User: The target is a NinB family protein from Weeksellaceae.

Target sequence: MKAIEIETRIENGNFRQNKDLIKEAVKQFEGKEIKLVFKRKYKQRSNNENSFYWGVWIPILQRAISDSWGELKSAAEIHDILKLNCNYEEKINEDTGQFIRIPRSTTGLNTYEWEFEFKQKIRQFALDFLNITLPEPDEQLKIDL

Starting binder: DEEIERIRRRFYRQLIRRLRRIVGPNMSEEDLMRMVRQDPRLRRIYYLHYLIFLAEIRRLRNQ

Structure prediction before any mutation:
Amino acid sequence: MKAIEIETRIENGNFRQNKDLIKEAVKQFEGKEIKLVFKRKYKQRSNNENSFYWGVWIPILQRAISDSWGELKSAAEIHDILKLNCNYEEKINEDTGQFIRIPRSTTGLNTYEWEFEFKQKIRQFALDFLNITLPEPDEQLKIDL
Amino acid sequence: DEEIERIRRRFYRQLIRRLRRIVGPNMSEEDLMRMVRQDPRLRRIYYLHYLIFLAEIRRLRNQ
Repeated sequence: MKAIEIETRIENGNFRQNKDLIKEAVKQFEGKEIKLVFKRKYKQRSNNENSFYWGVWIPILQRAISDSWGELKSAAEIHDILKLNCNYEEKINEDTGQFIRIPRSTTGLNTYEWEFEFKQKIRQFALDFLNITLPEPDEQLKIDL
Repeated sequence: DEEIERIRRRFYRQLIRRLRRIVGPNMSEEDLMRMVRQDPRLRRIYYLHYLIFLAEIRRLRNQ
């Protein structure tokens, strides 16, 4: 059975982030016994773009993609979908001669690959396939570049 | 193998369900797929669902 993972923050005993996704997950498991797992999310070293991507872009895309699909997708699944479309390499299947996509890890991307290749393709994907303009953390940085 | 086939059936079911909400609930699967080939809007929906399917296949294979 597929697990659903949702990132949130707990304050005063309440979920404070992505509450709509949590509510949707609850609806999908109505009437079923579940295992609920709480894992501490340790902060990685500070990276404003990485935090904005996982904290803002991913939840927006998660909502839109899950709504089209009809079932909730986890943040990790959304990231995998984005890598297939926006951060992949092509390889030849030596038996068929056809190209296949192999998603690449994003952890090794330099700043240019991250900002102007991966994220730009995500912006275009969101606009073309979801009719969404993704928010930006600092619009002046895009103007200066 | 059996997991892959389950993923494929879910992809098709979710795709047809979505297409029917856009075009009409009484449309046959055959007619919907014909319209996907001719309508860029429906092709984009097909592509999105296909990406989800591929991601699920790759997640299974990388486990």

All structures and binding effects here are computed, and would take experiments to confirm.

What does Y47→Q/R58→Y do to the binder?

Reply: It gives a large predicted gain and becomes the template. Both positions lie in helix 3. Glutamine keeps Y47's contact with target F129 but gives up its hydrogen bonds to target N85 and R101, while Y58 rests against target P103, as arginine did. An aromatic ring may suit that proline better, though this mutant cannot separate the two substitutions.

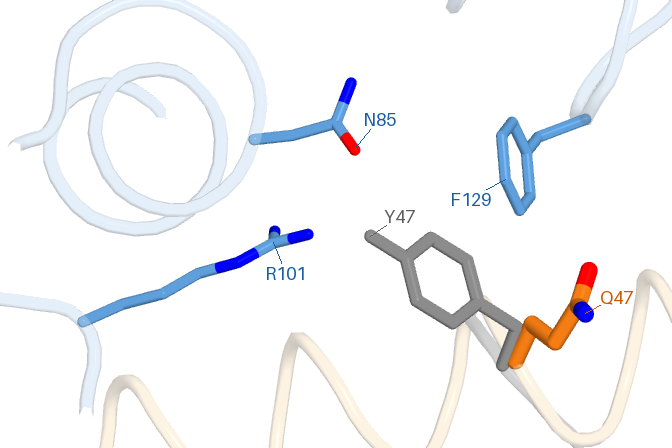
Y47→Q with target N85, R101 and F129, showing the old side chain in gray, the new in orange and target residues in blue. Only one of the repeated predictions is pictured each time, with dashes for its possible hydrogen bonds; the text follows the consensus of the predictions, so the two can differ.

User: What about R18→H/R59→H?

Reply: The pair is expected to hurt badly. In helix 1, H18 still touches target S68 and adds a hydrogen bond to its backbone. In helix 3, H59 loses arginine's contact with target E77 and salt bridge to target D80, plausibly because histidine is shorter and mostly uncharged. Binder F11, R21 and H49 also lose interactions.

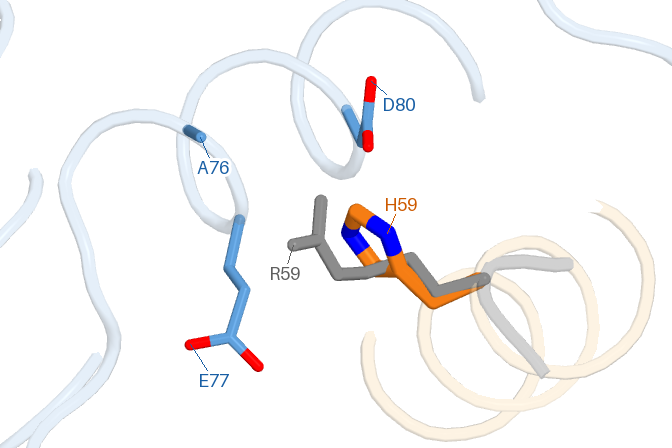
R59→H with target A76, E77 and D80.

User: And R21→H/E56→L?

Reply: This mutant ranks far worse than the template. R21, in helix 1, holds target D67 through a salt bridge and a backbone hydrogen bond, and histidine keeps neither. L56, in helix 3, trades a salt bridge with target K73 for contact with target W69. Either change could contribute.

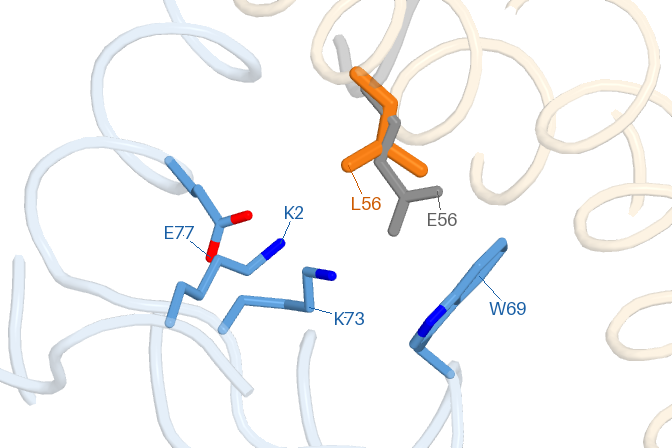
E56→L with target K2, W69, K73 and E77.

User: How does E56→D/Y58→L fare?

Reply: It is predicted to be tolerated, ranking about level, so the template stays. The shorter aspartate still pairs with target K73, though it sits near the like charge of target E77. L58 touches target P103 and L84, suggesting that an aliphatic side chain can also serve this patch.

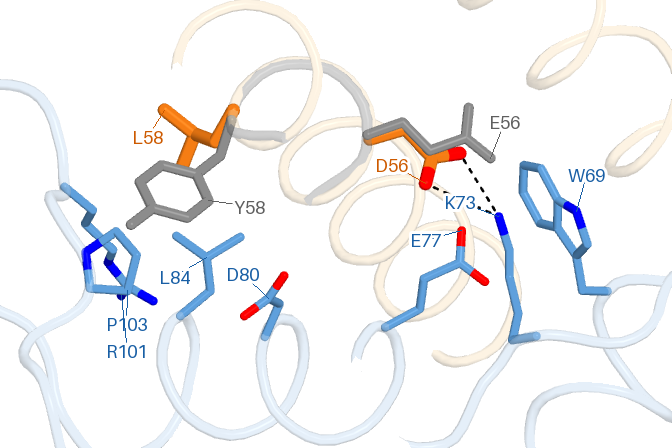
E56→D/Y58→L with target residues including K73, E77, L84 and P103.

User: What happens with R18→K/L51→Y?

Reply: The result is a large predicted loss. K18 only grazes target S68, which arginine lay against. In helix 3, Y51 keeps target N85 but leaves L84 for the target's R101 and F129, and binder L48 loses target F125. The ring may be too bulky here, although the lysine could share the blame.

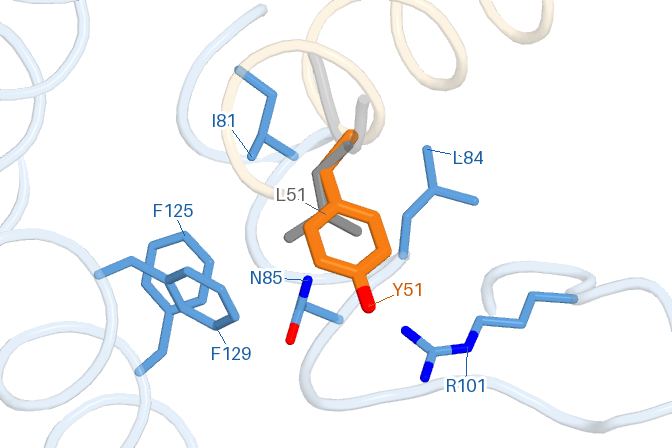
L51→Y with target I81, L84, N85, R101, F125 and F129.

User: And Q14→W?

Reply: It is predicted to weaken binding greatly. Q14, in helix 1, touches target W69 and hydrogen-bonds to its backbone. Tryptophan spreads across target W69, G70 and E71 without that bond, while binder R18 loses target S68 and binder R21 loses its hydrogen bond to target D67. Broader contact apparently cannot replace these interactions.

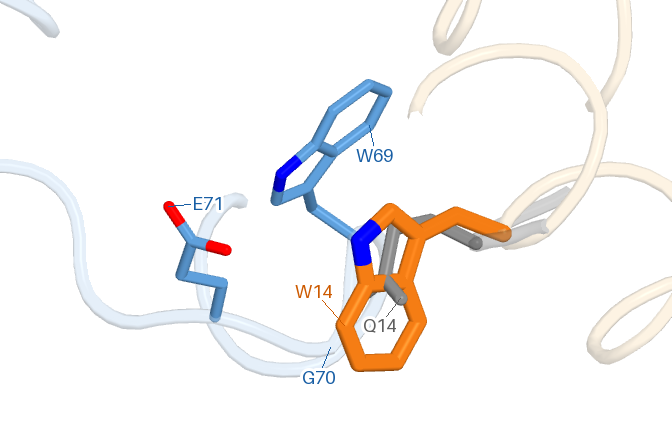
Q14→W with target W69, G70 and E71.

User: What does R18→L do?

Reply: It is predicted to be very damaging. Leucine scarcely reaches target S68, and binder R21 again loses its bond to the backbone of target D67. Arginine's reach probably helps seat this part of helix 1.

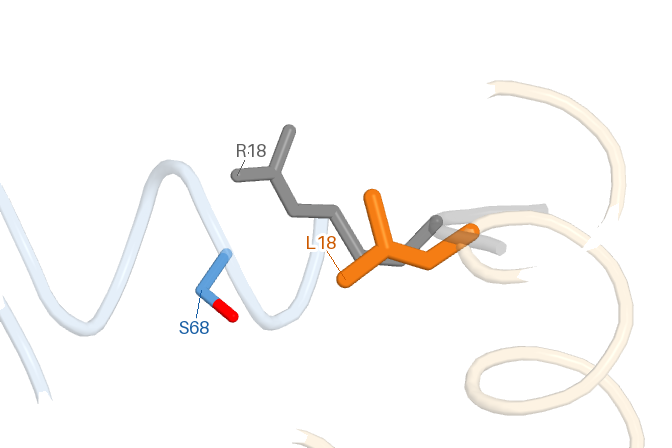
R18→L with target S68.

User: How about F11→M/L48→Y?

Reply: That ranks far worse. In the template, F11 in helix 1 lies against target W69, and L48 in helix 3 against target F125. The mutant cannot be placed reliably on the target, so there are no new contacts to explain the loss.

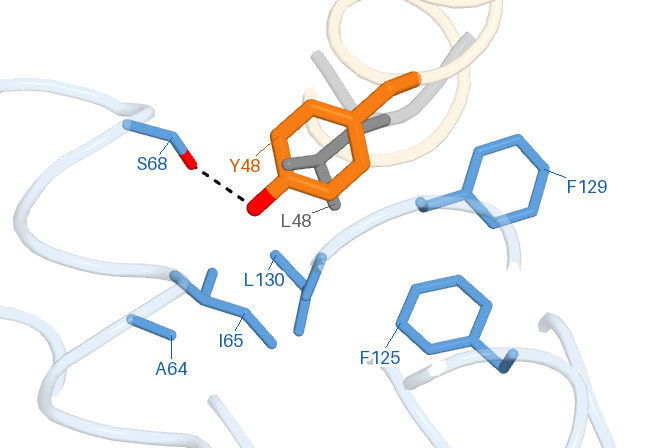
L48→Y with target A64, I65, S68, F125, F129 and L130.

User: And E56→A?

Reply: Predicted binding is essentially unchanged, and the template keeps E56. Alanine drops the salt bridge to target K73 and makes no lasting contact, while binder R10 gains a bridge to target E71. The original bridge thus appears dispensable, which hints that R21→H drove the loss in R21→H/E56→L, though leucine could carry its own cost.

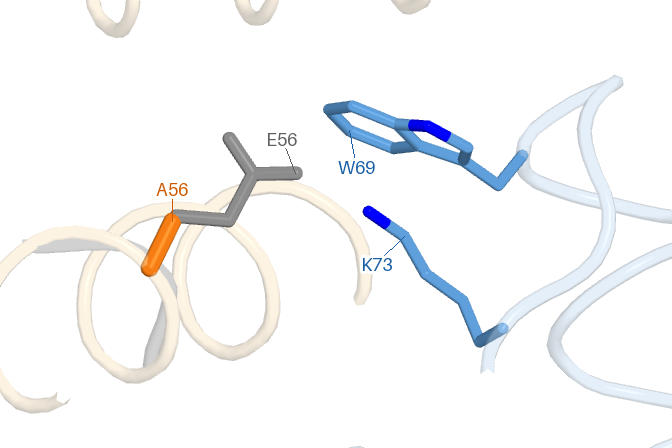
E56→A with target W69 and K73.

User: What comes of R10→F?

Reply: A large loss is predicted. R10, in helix 1, touches target W69, and phenylalanine touches both that residue and target E71. Binder R21, however, loses its hydrogen bond to target D67. Removing a positive charge near the acidic E71 of the target may also matter.

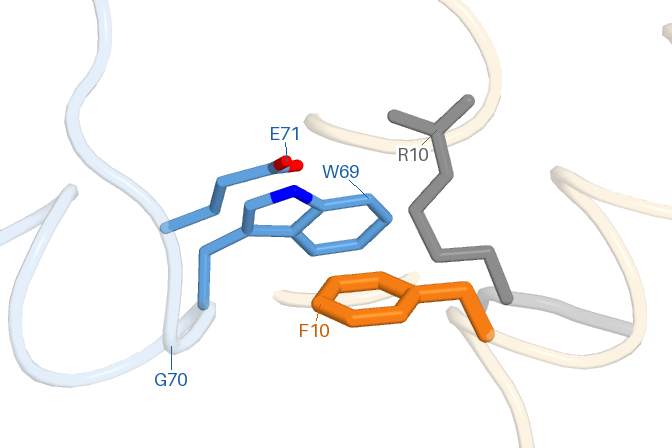
R10→F with target W69, G70 and E71.

User: And R18→A/R44→K?

Reply: This pair is expected to hurt. A18 has little contact left with target S68, and K44, in helix 3, keeps target F129 but loses target D128. The loss is milder than with R18→L, so side-chain length alone cannot explain position 18.

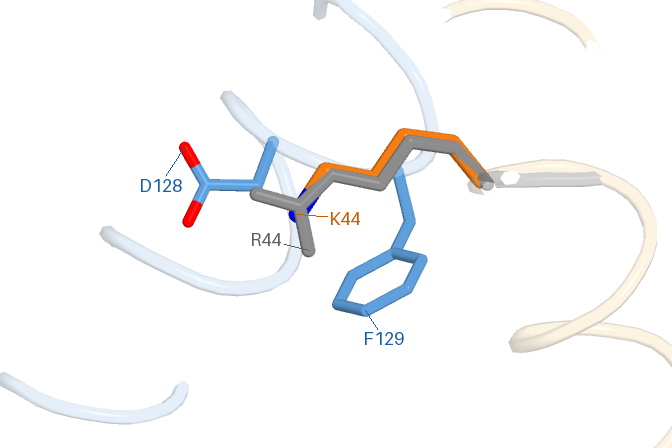
R44→K with target D128 and F129.

User: What about Q14→N?

Reply: It is predicted to be advantageous, and this mutant becomes the template. Asparagine, one carbon shorter, keeps both the contact with target W69 and the bond to its backbone. Binder R10 and R13 gain salt bridges to target E71, and binder L51 gains target I81, although binder R44 loses contact with target D128. The shorter amide may let helix 1 settle closer.

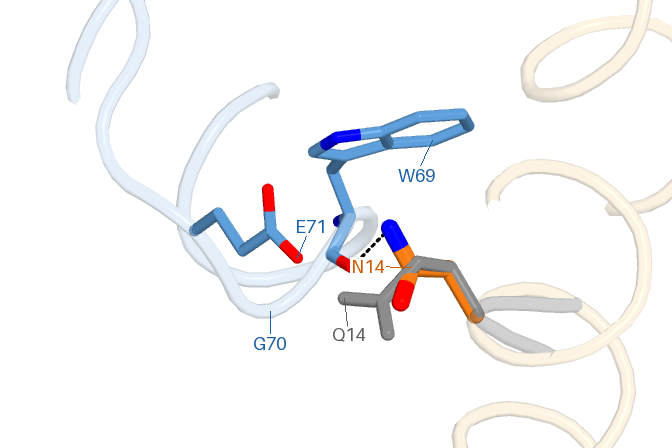
Q14→N with target W69, G70 and E71.

User: How does L48→Q compare?

Reply: It ranks far worse than the new template. Leucine meets target F125, whereas with glutamine no dependable binding arrangement emerges. A polar amide is probably a poor match for this hydrophobic site.

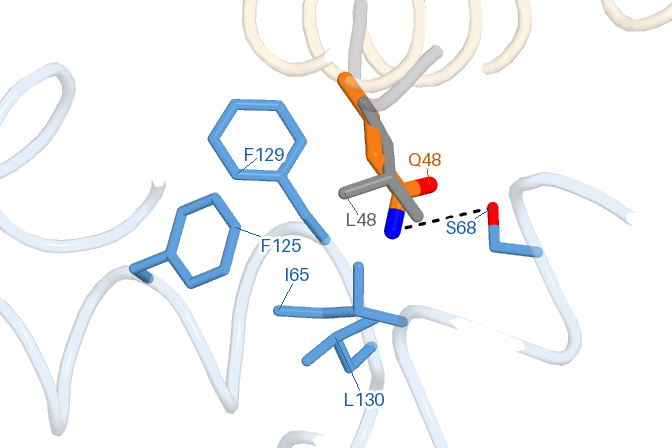
L48→Q with target I65, S68, F125, F129 and L130.

User: And Q47→Y?

Reply: Restoring the starting tyrosine is predicted to strengthen binding, and it joins the template. Like glutamine it touches target F129, but it also hydrogen-bonds to target N85 and R101, which seems to outweigh binder L51 losing target I81. This suggests that R58→Y supplied the gain in the first mutant.

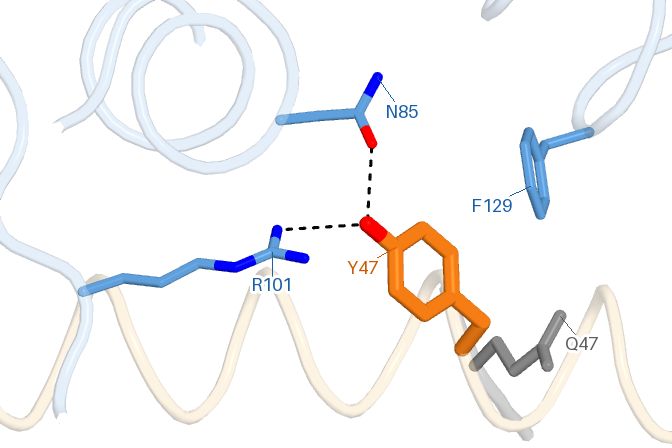
Q47→Y with target N85, R101 and F129.

User: What does L51→M/Y58→I do?

Reply: It brings a predicted loss. L51 contacts target L84, N85 and F125, and methionine retains only N85. I58 keeps target P103 and adds target L84, while binder Y47 loses its bond to target R101. Poorer packing at 51 is a plausible cause, but neither substitution is isolated.

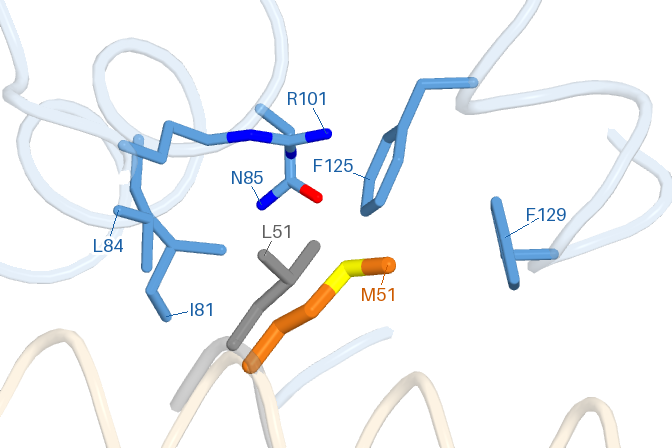
L51→M with target I81, L84, N85, R101, F125 and F129.

User: And R10→P/L51→Y?

Reply: Binding is predicted to weaken sharply. Position 10 only brushes the target before and after, but proline can disrupt a helix. Y51 exchanges target L84 and F125 for target F129, which binder R44 loses, and binder Y47 forfeits its hydrogen bonds. As before, the larger ring may crowd its neighbours.

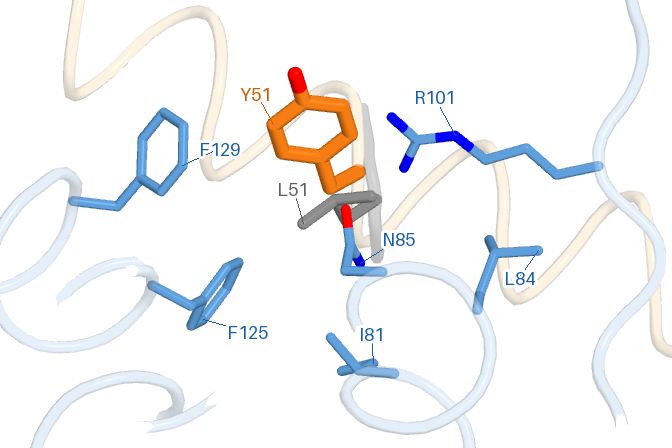
L51→Y with target I81, L84, N85, R101, F125 and F129.

User: Which design ranks best overall, and what does this target want from a binder?

Reply: The best carries Q14→N/R58→Y relative to the start, with Y47 restored. It ranks far better than the starting binder, and its interface is predicted with confidence.

Final binder: DEEIERIRRRFYRNLIRRLRRIVGPNMSEEDLMRMVRQDPRLRRIYYLHYLIFLAEIYRLRNQ

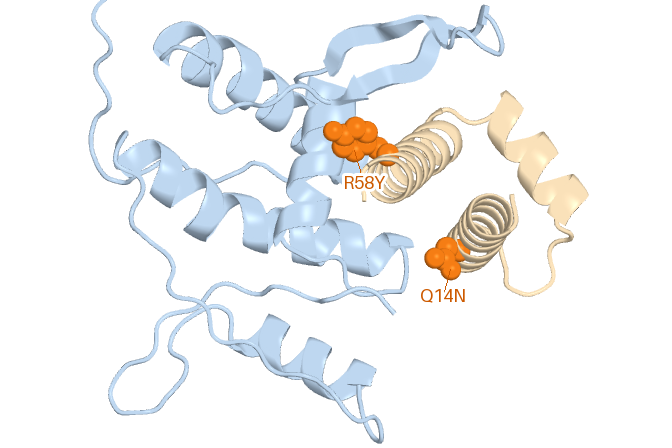
The final complex, with the target pale blue, the binder pale orange and the side chains changed by Q14→N/R58→Y as orange spheres.

The predictions favor a hydrophobic face on binder helix 3, where L48, L51, I52 and A55 cover target I65, W69, I81, L84 and F125. Beside it, they favor tyrosine at 47 for bonding to target N85 and R101, and tyrosine, or possibly leucine, at 58 against target P103. Arginines at 44 and 59 reach the backbone of target D128 and the charge of target D80, respectively, while position 56 can do without its acid.

On helix 1, they favor F11 against target W69, a small amide at 14 bonding to that residue's backbone, and arginines at 10, 13, 17, 18 and 21 along the target stretch from D67 to E71.

They argue against aromatic residues at 10 and 14, leucine at 18 and glutamine at 48. Tyrosine at 48 or 51, methionine at 51, proline at 10 and histidine at 21 or 59 also look unfavorable, though that evidence comes only from paired substitutions.